Our target was a KTSC domain-containing protein from Paenibacillus allorhizosphaerae, or possibly one domain of it. The site was a helical face with neighbouring loops and strands, mixing aromatic and charged side chains.

The target sequence: MQMIPVSSANIHSIGYDQTLNKLYIQFHTGVTYIYFEVPSHVHVDLMRAGSIGGYHADFIKHNYRYQPA

The starting antibody Fv: VH: QVQLVQSGGEVKKPGASVKVSCKASGYTVTEYSISWVRQAPGQGLEWMGWIFFNTGNTNYEQKFQGRVTMTTDTSTGTAYMELRSLTSDDTAVYYCARRAGDEGDADGEDFFGVWGQGTTVTVSS VL: DIQLTQSPDSLAVSLGERATINCKSSQSLFDPMEGKNELAWYQQKPGQPPKLLIYWASNRVSGVPDRFSGSGSGTDFTLTISSLQAEDVAVYYCQQDYSSPLTFGGGTKVDIK

Every structure and binding change here came from a prediction model, and nothing was measured. Numbering runs sequentially along each chain, not by an antibody scheme. Binder residues carry VH or VL; all others are the target's. The best design so far, initially the starting Fv, served as the reference.

We began with VH E31Q+E109R. VH Glu31 had grazed Ala49 and Gly50, and VH Glu109 had rested on Gly53. I'd call the pair neutral for predicted binding, so the reference stayed. The glutamine packed closer and made a backbone hydrogen bond with Gly50, while the arginine only brushed Ala9. A gain may have offset a loss.

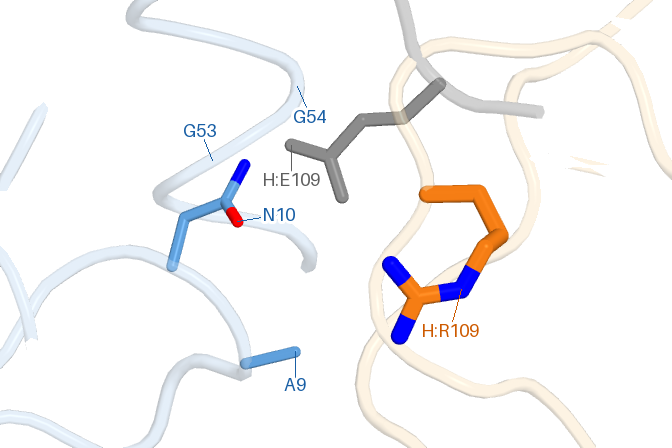
VH E109R near Ala9, Asn10, Gly53 and Gly54, with the old side chain gray, the new one orange and target residues blue. Here and below, any dashes link polar atoms that lie close in one sampled model; the description keeps to bonds found in a majority of the models.

Next came VH F52V+T55S. VH Phe52 had leaned on Phe59, and VH Thr55 had no stable partner. Once these were in place, the Fv was predicted to bind as before. Valine still reached Phe59 and serine stayed free, so a smaller hydrophobic group apparently sufficed in this pose.

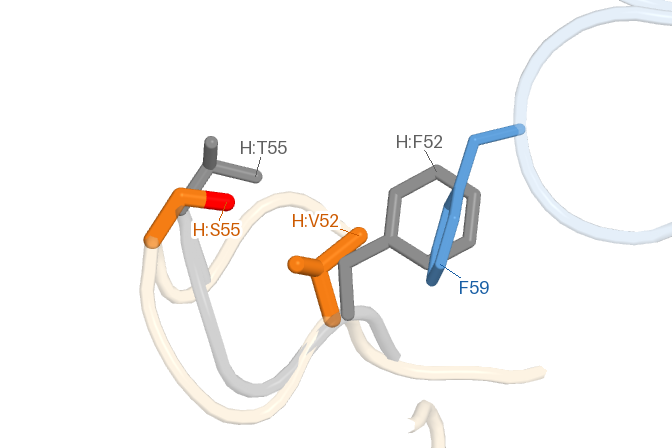
VH F52V+T55S with Phe59, the old binder overlaid on the new pose.

In VH S33N + VL D31N, the serine had skimmed Asp58 and Phe59, and the aspartate had formed a salt bridge with Lys61. The mutant was predicted to bind about as well as the reference. VH Asn33 hydrogen-bonded to Asp58 through its own backbone, but neutral VL Asn31 gave up the salt bridge, perhaps an even trade.

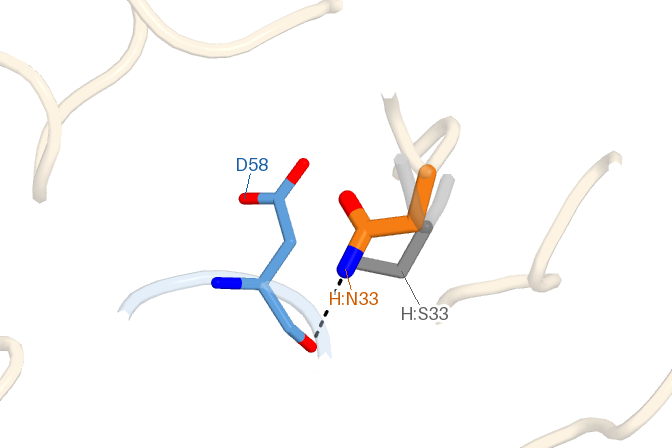
VH S33N beside Asp58.

VH Y32H replaced a tyrosine in faint contact with Ser51. In its presence, modelled binding appeared unaffected. Histidine packed on Gly50, and hydrogen bonds appeared elsewhere with no net benefit. Either ring seemed acceptable there.

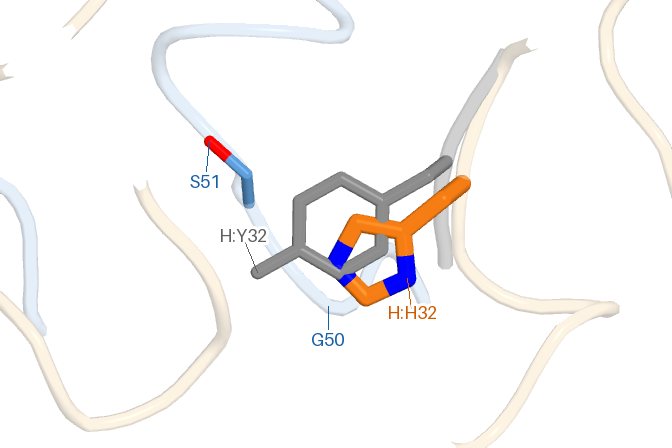
VH Y32H near Gly50 and Ser51, the old binder overlaid on the new pose.

VH T55S + VL E34K changed the unengaged threonine and a glutamate that had packed on Phe27 and paired with Lys61. This mutant probably bound better, the model said, and it became the reference. VH Ser55 just reached Asp45, while VL Lys34 lay against Asn10 and Phe27, despite the like charge of nearby Lys61. VH Glu109 and VL Lys36 gained hydrogen bonds to Asn10, and VL Asp97 a backbone hydrogen bond to Lys61. A closer fit around Asn10 may have outweighed the lost salt bridge, though neither substitution was tested alone.

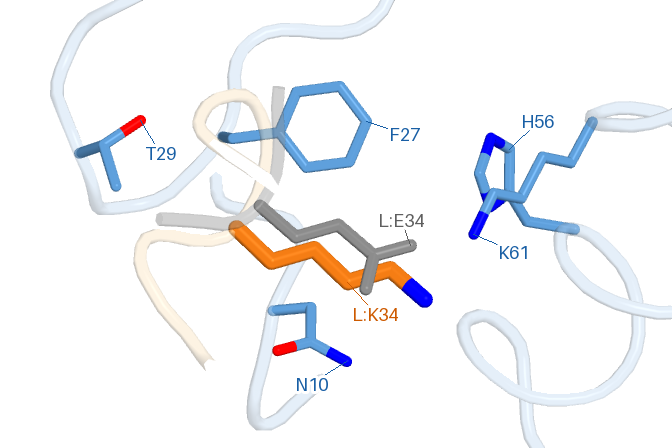
VL E34K among Asn10, Phe27, Thr29, His56 and Lys61.

Then came VL Y98D+S99G, where the tyrosine's backbone had hydrogen-bonded to Lys61 and the serine had brushed His62. The computed outcome was a more stable complex, and both substitutions were carried forward. VL Asp98 kept the backbone bond and added a salt bridge to Lys61, while the glycine remained marginal. VL Asp97 lost its bond, but VH Asn59 gained one to the Asp58 backbone, and VH Glu109 engaged Ala9. Charge pairing was a plausible cause, although glycine's flexibility could also have helped.

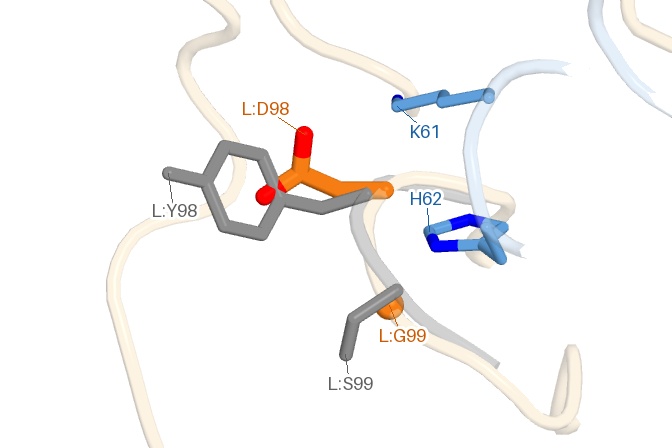
VL Y98D+S99G beside Lys61 and His62.

VH E31K reversed the charge of a residue that by now packed on Ala49 and bonded backbone to backbone with Gly50. I'd call it neutral in the predictions. Lysine kept both interactions, suggesting that the main chain mattered more than the charge.

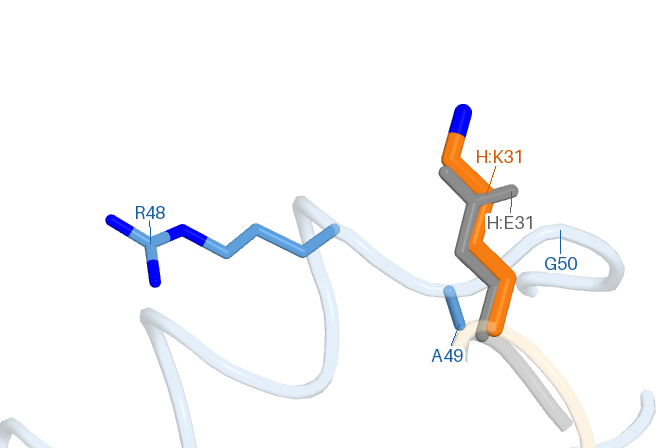
VH E31K near Arg48, Ala49 and Gly50.

VH E31D+S55T altered that same glutamate, along with the serine, which hydrogen-bonded to Asp45 in the current reference. With both installed, the Fv was expected to bind far more loosely. Aspartate kept the Gly50 bond but left Ala49, and threonine scarcely reached Asp45. VH Phe52 also lost Ala49, and VH Asn59 lost the Asp58 backbone. The shorter acid or the added methyl may have unsettled the VH loops, but I couldn't separate the two.

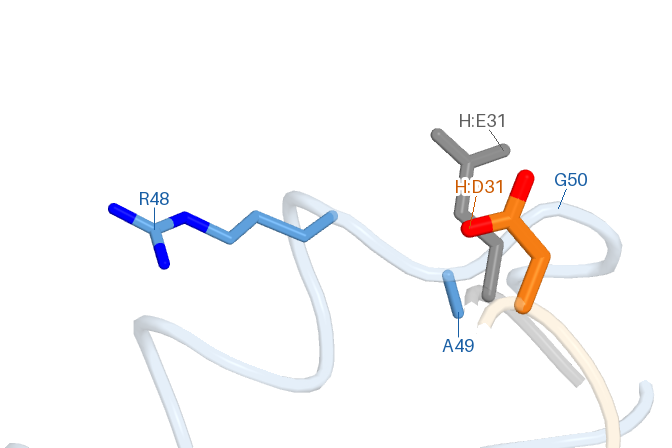
VH E31D near Arg48, Ala49 and Gly50.

VL M33Y replaced a methionine nestled against Phe27, Tyr33 and Tyr66, its backbone bonded to Thr29. The mutant was predicted to bind less avidly than the reference. The new ring lost Tyr66, but reached Val31 and Pro68 and hydrogen-bonded to the target's Tyr33. Those added contacts didn't explain the decline; perhaps flexible methionine fitted the aromatic patch better.

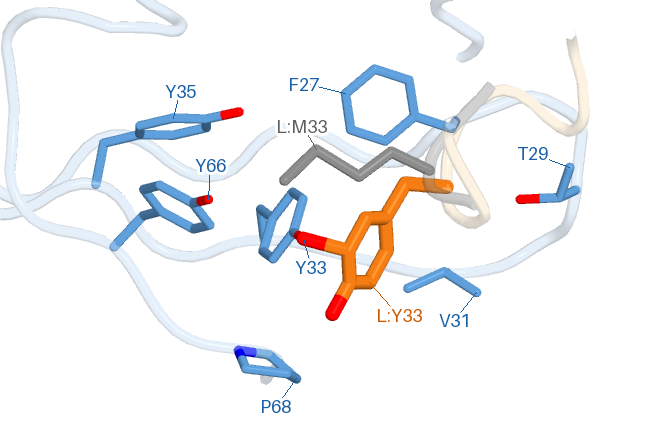
VL M33Y among the target's Phe27, Thr29, Val31, Tyr33, Tyr35, Tyr66 and Pro68.

We moved to VH F52W+R99S. The phenylalanine now sat against Asp45, Ala49, Tyr55 and Phe59, while the arginine packed on Gly54 and formed a salt bridge with Asp58. In the presence of this pair, predicted binding appeared diminished. Tryptophan kept the same neighbours, but serine lost touch with the target, and VH Ser55 and VH Asn59 dropped their bonds to Asp45 and Asp58. I suspected the missing salt bridge, though the bulkier ring could also have displaced its loop.

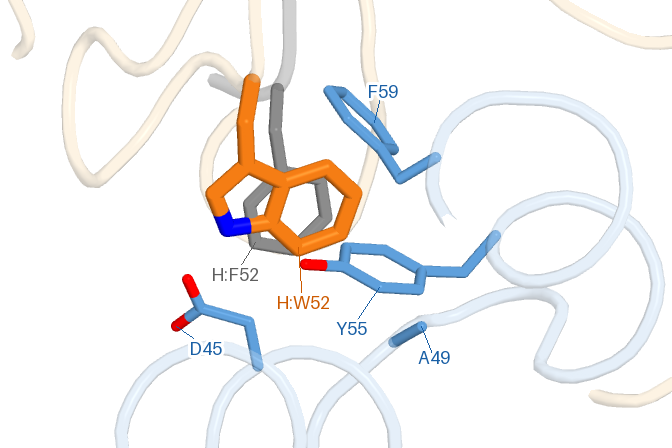
VH F52W among Asp45, Ala49, Tyr55 and Phe59.

VH E109S shortened a glutamate that hydrogen-bonded to Ser8, Asn10 and the backbone of Ala9 and Asn10. By the model's estimate, this mutant probably bound worse. Serine only grazed Asn10 and Gly54, and neighbouring VH Asp110 lost Asn10 too. The long carboxylate side chain seemed to anchor this loop. Arginine had been tolerated earlier, but that was before the network formed.

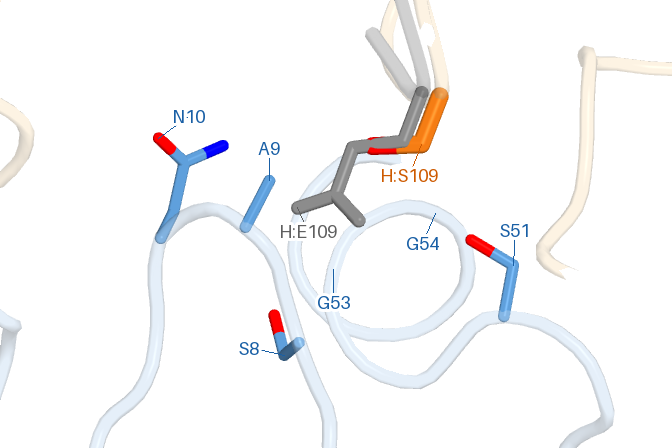
VH E109S near Ser8, Ala9, Asn10, Ser51, Gly53 and Gly54.

VH A106G + VL D97N involved an alanine that had brushed Ala9 and an aspartate at the fringe of Ala57 and Lys61. The predicted outcome was an essentially unchanged complex. Glycine lost contact, asparagine stayed peripheral, and VH Glu109 let go of Ala9. Neither original side chain seemed to contribute much.

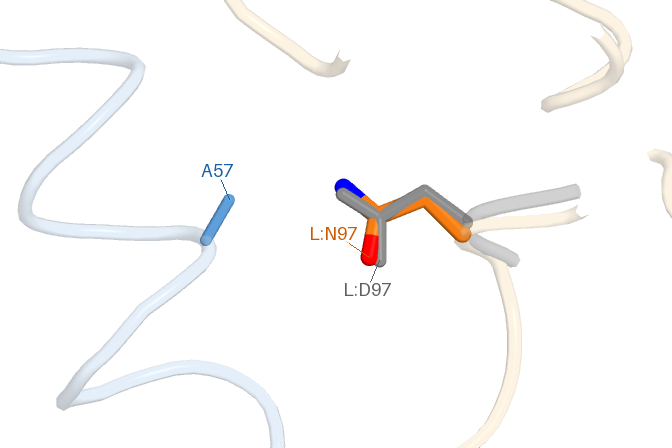
VL D97N beside Ala57.

VH N57L+A106P changed that alanine again, plus an asparagine lying on Phe59. I'd call this mutant a predicted winner, and it became the reference. Leucine also lay on Phe59, and proline packed against Ser8 and Ala9. A nonpolar side chain may have suited the aromatic ring better, and proline may have stiffened CDR-H3, but the credit couldn't be divided.

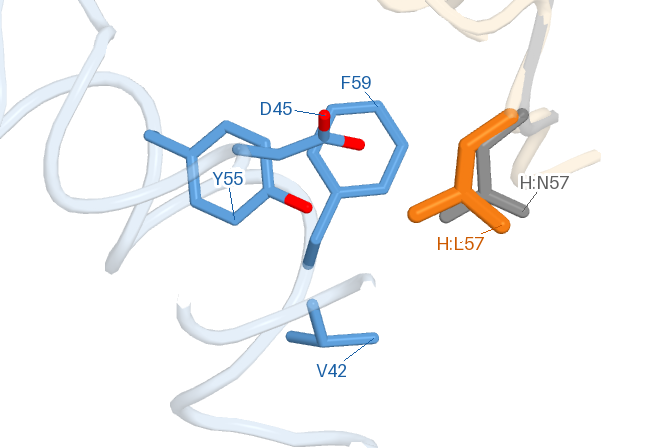
VH N57L with Val42, Asp45, Tyr55 and Phe59.

VL S100T added a methyl group to a serine resting on His62. Once it was introduced, the Fv was expected to bind as before. Threonine made the same contact, so the methyl apparently offered nothing new.

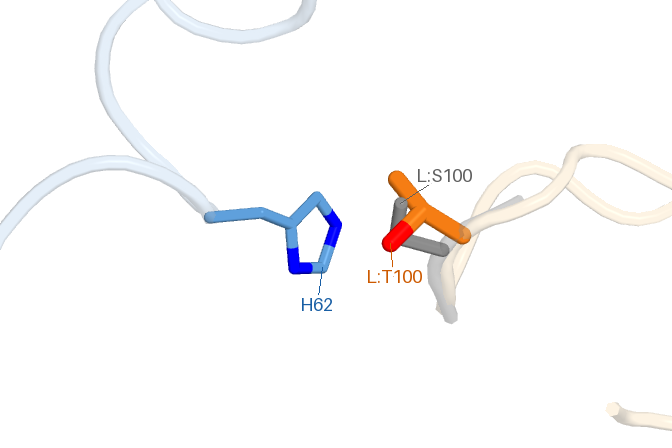
VL S100T beside His62.

VH W50Q replaced a tryptophan that had packed on Asp58 and Phe59 and hydrogen-bonded to the Asp58 backbone. The mutant was predicted to bind more avidly than the reference, and took its place. Glutamine preserved those interactions and also bonded to the Asp58 side chain, while VH Glu103 gained a backbone bond with Gly50. A flexible amide probably suited this acidic spot better than the large ring did.

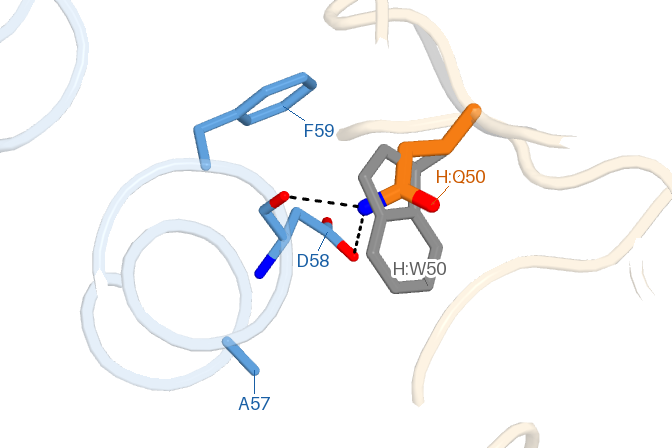
VH W50Q next to Ala57, Asp58 and Phe59.

VH F52N+E109S removed the ring that sat against Asp45, Ala49, Tyr55 and Phe59, and the glutamate gripping Ser8 through Asn10. In their presence, modelled binding appeared greatly diminished. Asparagine retained only Phe59, serine skimmed Ser51 and Gly54, and VH Ser33 and VH Gln50 lost hydrogen bonds to the Asp58 side chain. VH E109S alone had cost less, on an earlier reference, so losing the ring probably added to the damage. Valine had been tolerated when that position touched only Phe59.

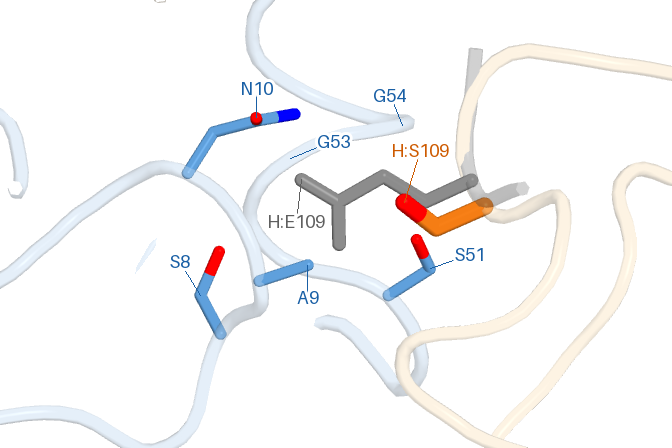
VH E109S, from the double mutant, near Ser8, Ala9, Asn10, Ser51, Gly53 and Gly54.

The best design overall therefore carried VH W50Q+T55S+N57L+A106P and VL E34K+Y98D+S99G. It was predicted to bind far better than the start, with a confidently modelled interface.

Its sequence: VH: QVQLVQSGGEVKKPGASVKVSCKASGYTVTEYSISWVRQAPGQGLEWMGQIFFNSGLTNYEQKFQGRVTMTTDTSTGTAYMELRSLTSDDTAVYYCARRAGDEGDPDGEDFFGVWGQGTTVTVSS VL: DIQLTQSPDSLAVSLGERATINCKSSQSLFDPMKGKNELAWYQQKPGQPPKLLIYWASNRVSGVPDRFSGSGSGTDFTLTISSLQAEDVAVYYCQQDDGSPLTFGGGTKVDIK

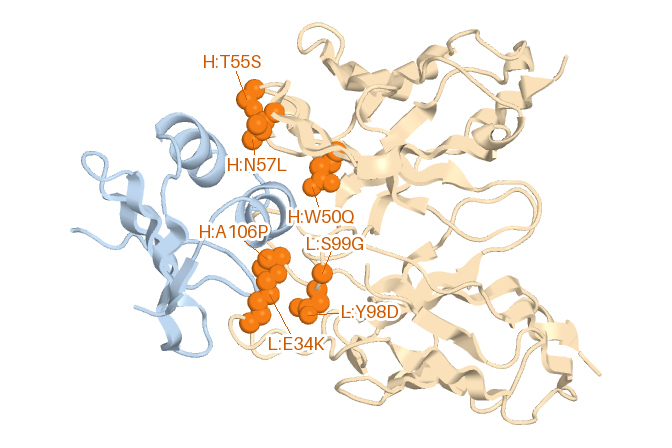
The final complex, with the target pale blue, the binder pale orange and side chains that differ from the start as orange spheres.

So what did this target want? On the helical face, the predictions favored polar partners for Asp58, namely glutamine at VH 50 and arginine at VH 99. They favored nonpolar cover for Phe59, from phenylalanine at VH 52 and leucine at VH 57, with a small serine at VH 55 reaching Asp45. Lys61 was served by aspartates at VL 31 and VL 98, and the aromatic strand patch by methionine at VL 33. The loop from Ser8 to Asn10 was best held by glutamate at VH 109, supported by proline at VH 106 and lysine at VL 34. Several of these preferences rested on paired substitutions and remained tentative.

The predictions argued most directly against serine at VH 109 and tyrosine at VL 33. They also disfavored the combinations that removed VH Arg99, made VH 52 small and polar, or put aspartate at VH 31 with threonine at VH 55. Conservative changes at the rim made little computed difference, and extra contacts alone did not guarantee a better prediction.